# Mutating a nanobody against a fructose-family PTS IIA component

Target, a bacterial phosphotransferase system (PTS) IIA component of the fructose family: MKISEILTEDFVVVGLDVSTKEDAINALVDIIAKSDKVKNANKVREAVFEREKIMTTGVGKGFAVPHGKTDAVTDIVAAFAVTKKPIDYESLDGEPVRLIFLIVGRDNMVGPHIKLLSRVSKLMNDNDFREKLLNAKTPREVVELFKTEEERYLG

Starting nanobody (VHH): EVQLVESGGGLVQPGGSLRLSCAASGFIDDIYAVAWFRQAPGKEREFVAESRLFVIVVYGASVVGRFTMSRDDSKNTVYLQMNSLRAEDTAVYYCAAGVGGFSSSIYDYWGQGTLVTVSS

This is the structural model for those sequences.
Amino acid sequence: MKISEILTEDFVVVGLDVSTKEDAINALVDIIAKSDKVKNANKVREAVFEREKIMTTGVGKGFAVPHGKTDAVTDIVAAFAVTKKPIDYESLDGEPVRLIFLIVGRDNMVGPHIKLLSRVSKLMNDNDFREKLLNAKTPREVVELFKTEEERYLG
Amino acid sequence: EVQLVESGGGLVQPGGSLRLSCAASGFIDDIYAVAWFRQAPGKEREFVAESRLFVIVVYGASVVGRFTMSRDDSKNTVYLQMNSLRAEDTAVYYCAAGVGGFSSSIYDYWGQGTLVTVSS
């Protein structure tokens, strides 16, 4: 399953204006709630925050991957944001976060979720790729960056 | 089902180096968290290193600067490079892995361990 097949312009925000981890997660949930695949946004919100309580999804290098599973979605949905300001996300390396990739899927699809998160994290390990995302001006630009980089990685 | 097998342990002199391997049967991309732990005789299991999605590695205070955790995706293998070994590093070393909090435990899978003995 490719990132480019799941992440579309409608679910990308460049310059997300939030100040806290909680506000960032809520904003991304609100973005995916616009999808036809989301049957109950409140259940999605609950699932993501319950997952976050177990351990932070701020995995390092200014990058966070909030995620959850719930029967309130019909398929995997994703959103991505570049925040306007760095956010204290309680990340593993103590660094603030500006790059946030939210993934929510069905209860019985844990393996596919983790594989998708792993694909995203592999791209995020490239310093140049992260800088391109931070400098992107539009959601379309972000989607094209993910598409191009993913194609190279599959290589 | 994921199975983890450690290897690379052995007898080494103080100041020496060893590289431990943790081979995963199954898909390593199904794993959110990977860690190394160690247990010396008569002691509790001690945290050595962990990574989540291999973005960064966090190390235990007793090994930071001496040990390096890495992976080789092409071989489904995680490594622990241990340099400047000391007698207090003598322990059985365990590899552990988990699916990232989709269960109540961070680490769902554990290897059988590999013995490292640091002795002159």

Every structure and binding outcome here is a computational prediction, not a measurement. Residues are numbered sequentially along each chain, without an antibody numbering scheme.

The target site includes a stretch from R51 to K61, strand residues H67 to K69, loop residues L92 and D93, and a helical face from V110 to N125. The starting binder reaches K115, K122 and H67 with CDR1. Its CDR2 covers the target's M55-to-K61 loop, L92, D93, L117 and S121, while CDR3 meets M55, H67, K69, V110 and I114.

Each trial mutates the parent, the best design so far, which is replaced only when a variant improves on it.

## Trial 1: V55I

Binder V55, in CDR2, rests against target V59, G60 and K61 and makes a backbone hydrogen bond to K61. The V55I variant is assessed here, and its predicted binding is on par with the parent's. Isoleucine keeps these contacts and also reaches target S121, so the extra carbon seems to fit without adding much. The parent stays.

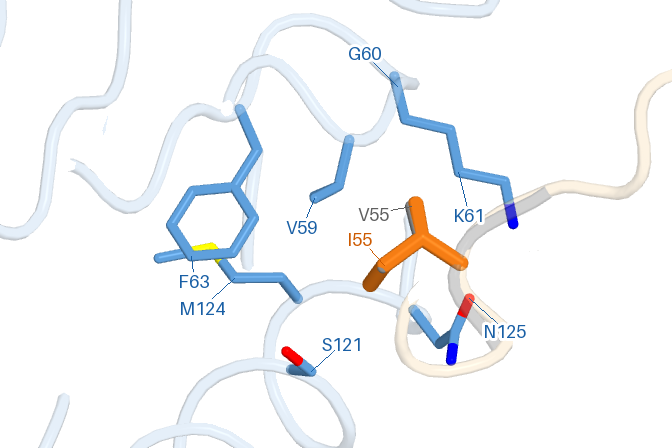
V55I near target V59, G60, K61 and S121, with the old side chain gray, the new one orange and target residues blue. In every panel, a dashed line is a polar contact in that particular model; the text goes by what most predictions agree on, which may be fewer bonds.

## Trial 2: G101F

Binder G101, in CDR3, only grazes target R51. The G101F variant is predicted to lose a great deal of affinity. No reliable complex emerges, so there are no new contacts to read. A large ring may be hard to fit where the loop had no side chain.

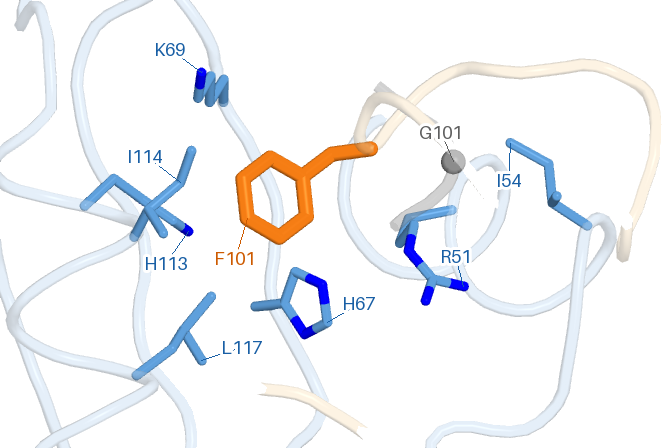
G101F with target R51, H67, K69, I114 and L117.

## Trial 3: G101A

The same glycine, with its faint contact to target R51, now becomes alanine. Modelled binding by G101A resembles the parent's. The methyl group brushes target R51, H67 and K69, while binder F102 loses contact with H67. The position apparently tolerates a small side chain without benefiting, and glycine stays.

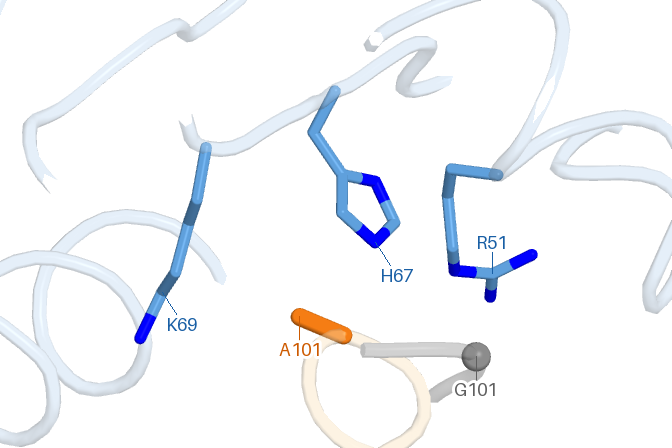
G101A with target R51, H67 and K69, the old binder overlaid on the new pose.

## Trial 4: V55G

This mutation removes the binder side chain that lies along target V59, G60 and K61. For V55G, computed binding is far weaker than the parent's, and the binder cannot be placed with confidence. Since valine and isoleucine both serve, the position probably needs nonpolar bulk. Glycine may also loosen the backbone that bonds to K61.

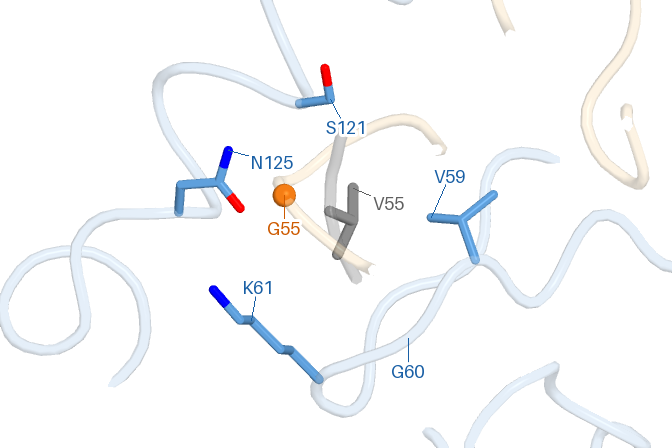
V55G with target V59, G60 and K61, the variant overlaid on the parent's pose.

## Trial 5: R52Q

Binder R52, in CDR2, lies against target M55, V59 and L92 and hydrogen-bonds to the backbone of target T56. The R52Q variant gains predicted affinity and becomes the parent.

Glutamine keeps all these interactions and adds a hydrogen bond to target R51. Elsewhere, binder Y32 gains contact with target L117, and the binder's G100 backbone bonds to target H67. A neutral amide plausibly suits this spot because it still donates a hydrogen bond without bringing a positive charge near R51.

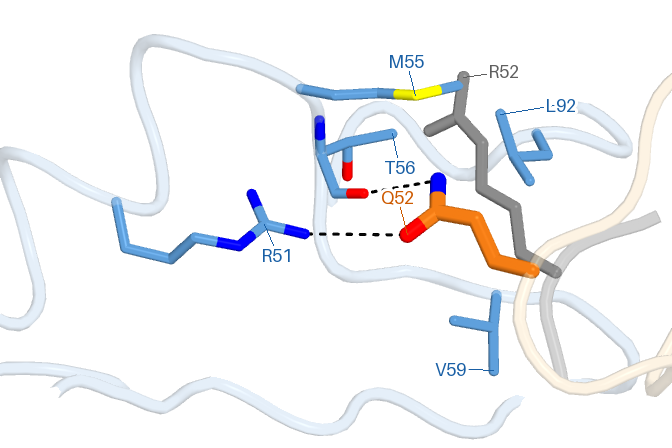
R52Q with target R51, M55, T56, V59 and L92.

## Trial 6: I106T

Binder I106, in CDR3, sits against target M55. Predicted binding by I106T falls far behind the parent's, with no dependable pose. Threonine is smaller and more polar, so it probably covers the methionine's nonpolar side chain poorly.

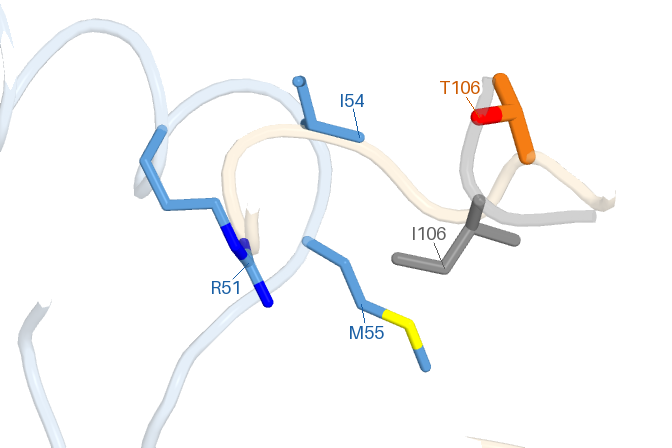
I106T with target R51, I54 and M55, the variant overlaid on the parent's pose.

## Trial 7: Q52V

Binder Q52 hydrogen-bonds to target R51 and the T56 backbone while touching M55, V59 and L92. With Q52V, binding is expected to be much weaker than the parent's. The modelled arrangement is uncertain, but valine lacks both the reach and the hydrogen-bond donor that arginine and glutamine share, which may explain the loss.

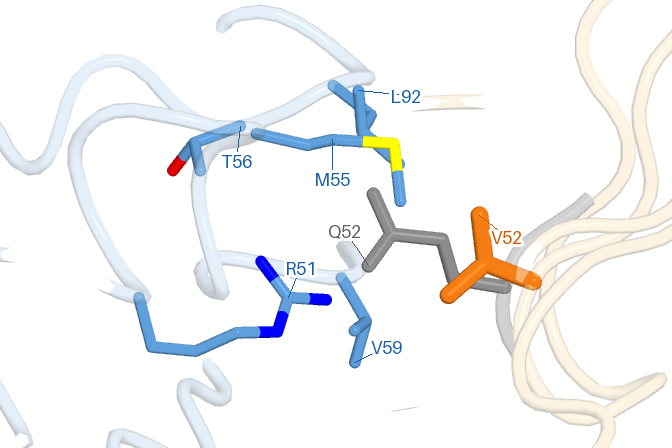
Q52V with target R51, M55, T56, V59 and L92.

## Trial 8: I56M

Binder I56, in CDR2, bridges two target loops, touching G60 and K61 on one and L92 and D93 on the other. The I56M variant loses much of its predicted affinity and finds no convincing pose. Methionine is also nonpolar, so its longer, more flexible, unbranched shape is the likelier problem.

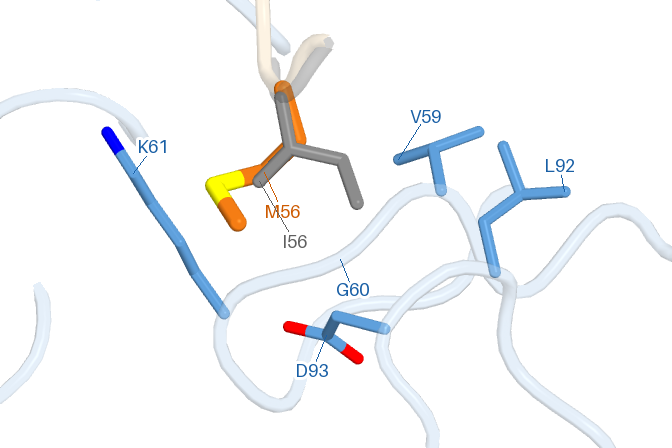
I56M with target V59, G60, K61, L92 and D93, the variant overlaid on the parent's pose.

## Trial 9: L53I

Binder L53, in CDR2, leans on L117 and S121 of the target helix. Computed binding by L53I trails the parent's by a wide margin, and the complex is poorly defined. Isoleucine has leucine's size but branches closer to the backbone, which suggests a fit that depends closely on shape.

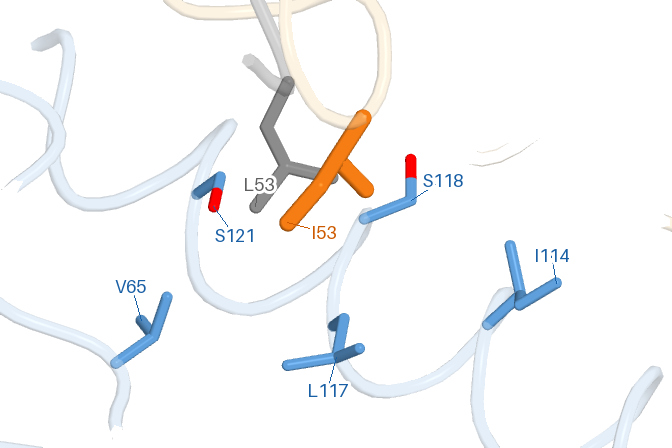
L53I with target V65, I114, L117, S118 and S121.

## Trial 10: L53T

Threonine now replaces the binder leucine that meets target L117 and S121. The L53T variant's predicted binding is far weaker than the parent's, again without a trustworthy pose. A hydroxyl could in principle pair with S121, but threonine shares isoleucine's early branching and offers less nonpolar surface to L117.

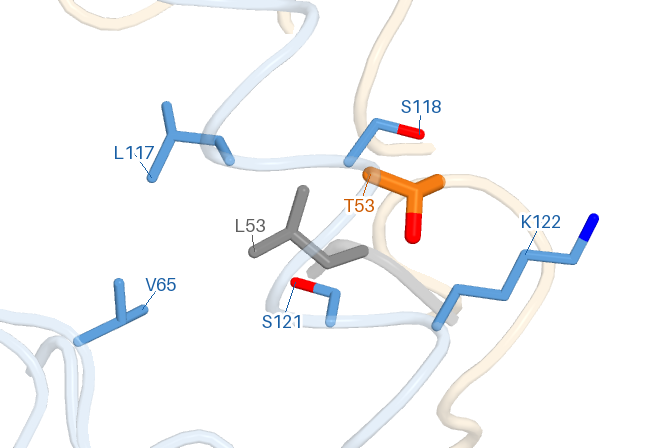
L53T with target V65, L117, S118, S121 and K122.

## Trial 11: D29M

Binder D29, in CDR1, forms a salt bridge with target K122 in the starting design, but in this parent it only skims I114 and K115. The D29M variant suffers a large drop in modelled affinity and has no reliable placement. Such light contacts do not explain this, though a negative charge may help near the target's lysines.

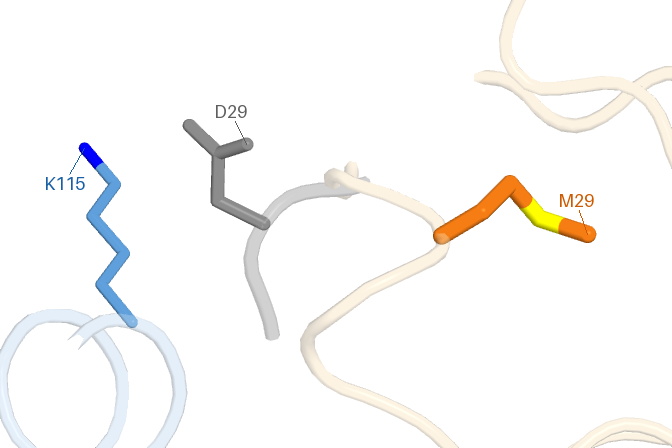
D29M with target K115, the variant overlaid on the parent's pose.

## Trial 12: L53K

Here binder L53, the partner of target L117 and S121, becomes lysine. Predicted binding by L53K lags far behind the parent's, and the pose is unresolved. Lysine would bring a charge to a largely nonpolar contact. Together, the three replacements suggest that both leucine's shape and its hydrophobicity matter.

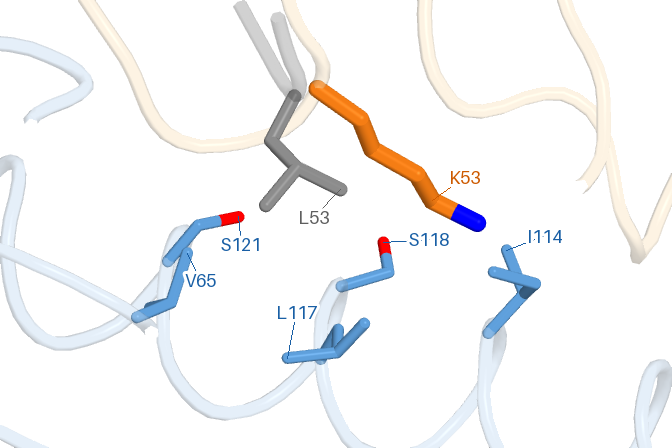
L53K with target V65, I114, L117, S118 and S121, the variant overlaid on the parent's pose.

## Trial 13: G100E

Binder G100, in CDR3, hydrogen-bonds through its backbone to target R51 and H67. For the G100E variant, computed binding is weaker than the parent's.

Glutamate forms a salt bridge with R51, hydrogen-bonds to H67 and touches target I114, while binder D30 gains contact with target V110. However, binder Q52 loses its bond to R51, and binder F102 loses contact with target H67 and G68. The new charge pair seems not to repay the interactions it displaces.

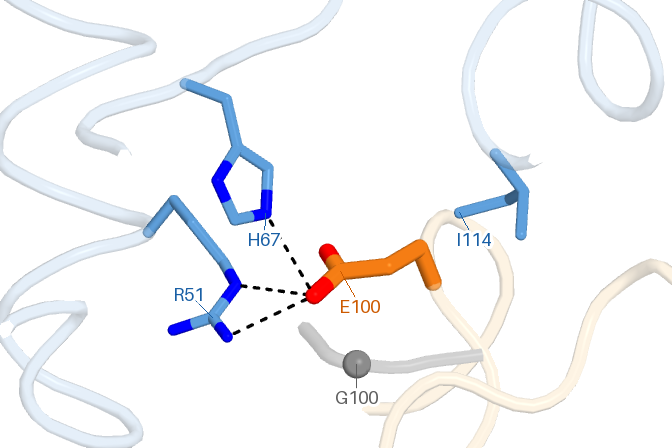
G100E with target R51, H67 and I114.

## Trial 14: E50M

Binder E50, in CDR2, lies against target M55. The E50M variant shows a large gain in predicted affinity and becomes the parent, carrying R52Q with it.

Methionine keeps the M55 contact and extends to target L92. Both partners are nonpolar, so the likely benefit is that a charged group no longer has to shed water beside them, and a flexible hydrophobic chain fills the space instead.

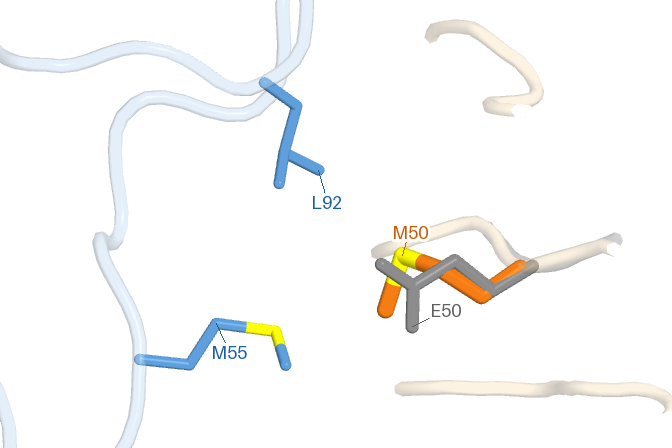
E50M with target M55 and L92.

## Trial 15: F54Y

Binder F54, in CDR2, makes only marginal contact with target N125. Modelled binding by F54Y falls well short of the parent's.

Tyrosine's contact with N125 is just as slight. Binder F102 gains contact with target M55, but binder Q52 loses it, and hydrogen bonds from binder Y32 to target R51 and from binder G100 to target H67 disappear. The local contacts do not explain why one hydroxyl has such distant effects.

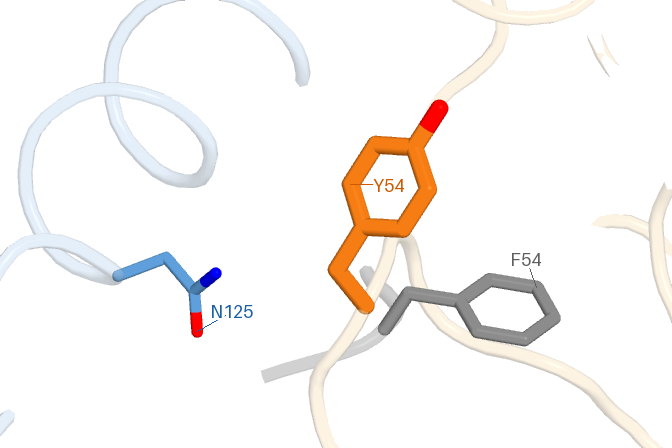
F54Y with target N125.

## Trial 16: G101F

In the current parent, binder G101 lightly touches target R51 and I54. With G101F on this background, predicted binding is weaker than the parent's.

This time the ring's contacts can be read: target H67, G68, K69, H113, I114 and L117. Binder F102 meanwhile loses H67, G68 and V110. The two phenylalanines appear to compete for one patch, which would also fit the milder disturbance of F102 by alanine.

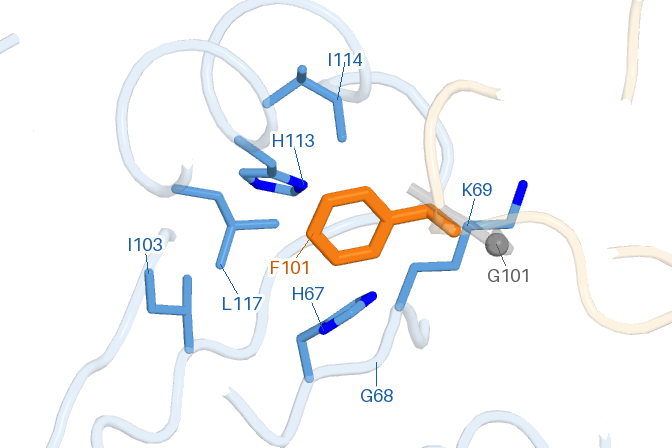
G101F with target H67, G68, K69, H113, I114 and L117, the old binder overlaid on the new pose.

## Trial 17: I56T

Binder I56 spans target G60, K61, L92 and D93. The I56T variant is expected to lose affinity heavily.

Threonine only brushes target V59, G60, L92 and D93, and the binder shifts. Its V99 backbone gains a bond to target R51, but Y32 loses its bond to R51, and both G100 and F102 lose their interactions with target H67. With I56M, this suggests that the position needs isoleucine's branched shape and nonpolar bulk together.

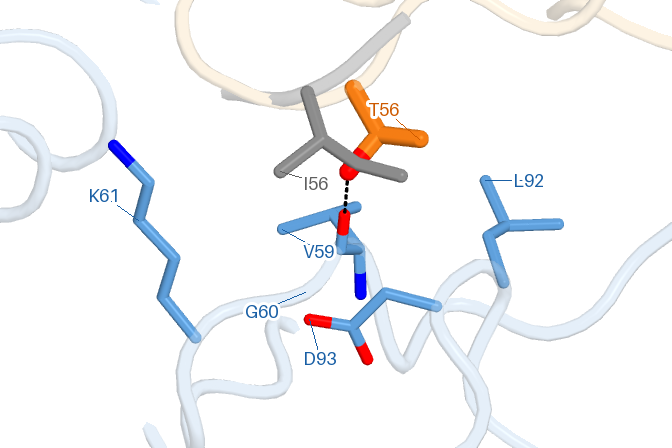
I56T with target V59, G60, K61, L92 and D93.

## Trial 18: Y32Q

Binder Y32, in CDR1, hydrogen-bonds to target R51 and rests against H67 and L117. Computed binding by Y32Q is far below the parent's.

Glutamine bonds to both R51 and H67 but no longer touches L117, and the pose moves. Binder F102 picks up target M55, while binder Q52 loses target L92 and binder G100 loses both backbone bonds. The aromatic ring probably provides a brace that another hydrogen bond cannot replace.

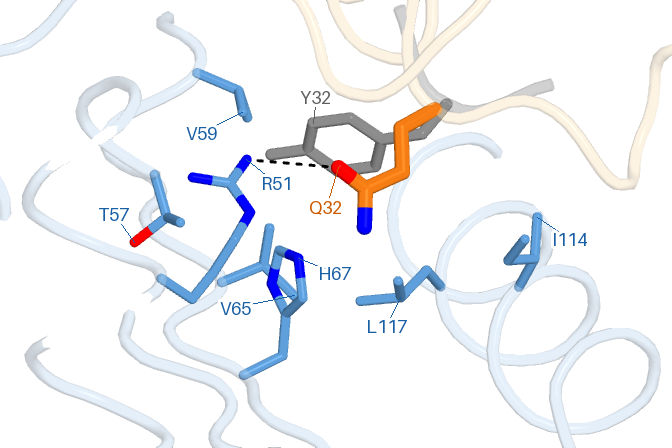
Y32Q with target R51, H67, I114 and L117.

## What this target wants from a binder

The best design carries R52Q and E50M. Its modelled interface is confident, and its predicted binding is far stronger than the starting nanobody's.

Final sequence: EVQLVESGGGLVQPGGSLRLSCAASGFIDDIYAVAWFRQAPGKEREFVAMSQLFVIVVYGASVVGRFTMSRDDSKNTVYLQMNSLRAEDTAVYYCAAGVGGFSSSIYDYWGQGTLVTVSS

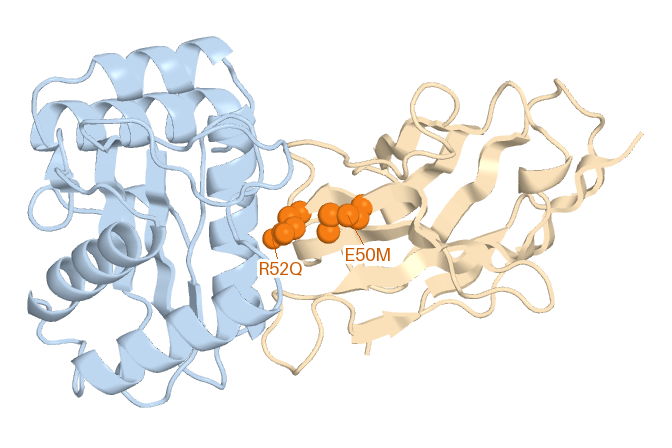
The final complex, with the target pale blue, the binder pale orange and side chains that differ from the start as orange spheres.

The predictions favor nonpolar cover for target M55 and L92, supplied by binder M50, with I106 on M55 and V58 on L92. Beside them, binder position 52 does best with a long, neutral hydrogen-bond donor, glutamine, reaching the target's T56 backbone. The rest of CDR2 appears sensitive to shape: leucine at 53 against target L117 and S121, phenylalanine at 54, valine or isoleucine at 55 along target V59 to K61, and isoleucine at 56 between the two target loops.

Around target R51 and H67, the models favor binder Y32, glycine at 100 for its backbone hydrogen bonds, and glycine or alanine at 101. This leaves binder F102, never itself mutated, room to cover target H67 to K69, V110, H113 and I114. Binder D29 pairs with target K122 in the final model and seems worth keeping acidic.

The predictions argue against charges at nonpolar contacts, smaller or more polar replacements for the hydrophobic anchors, and bulk at binder positions 100 and 101. Even conservative swaps such as L53I and F54Y fare badly, and a new contact is unlikely to help if it displaces those of its neighbors.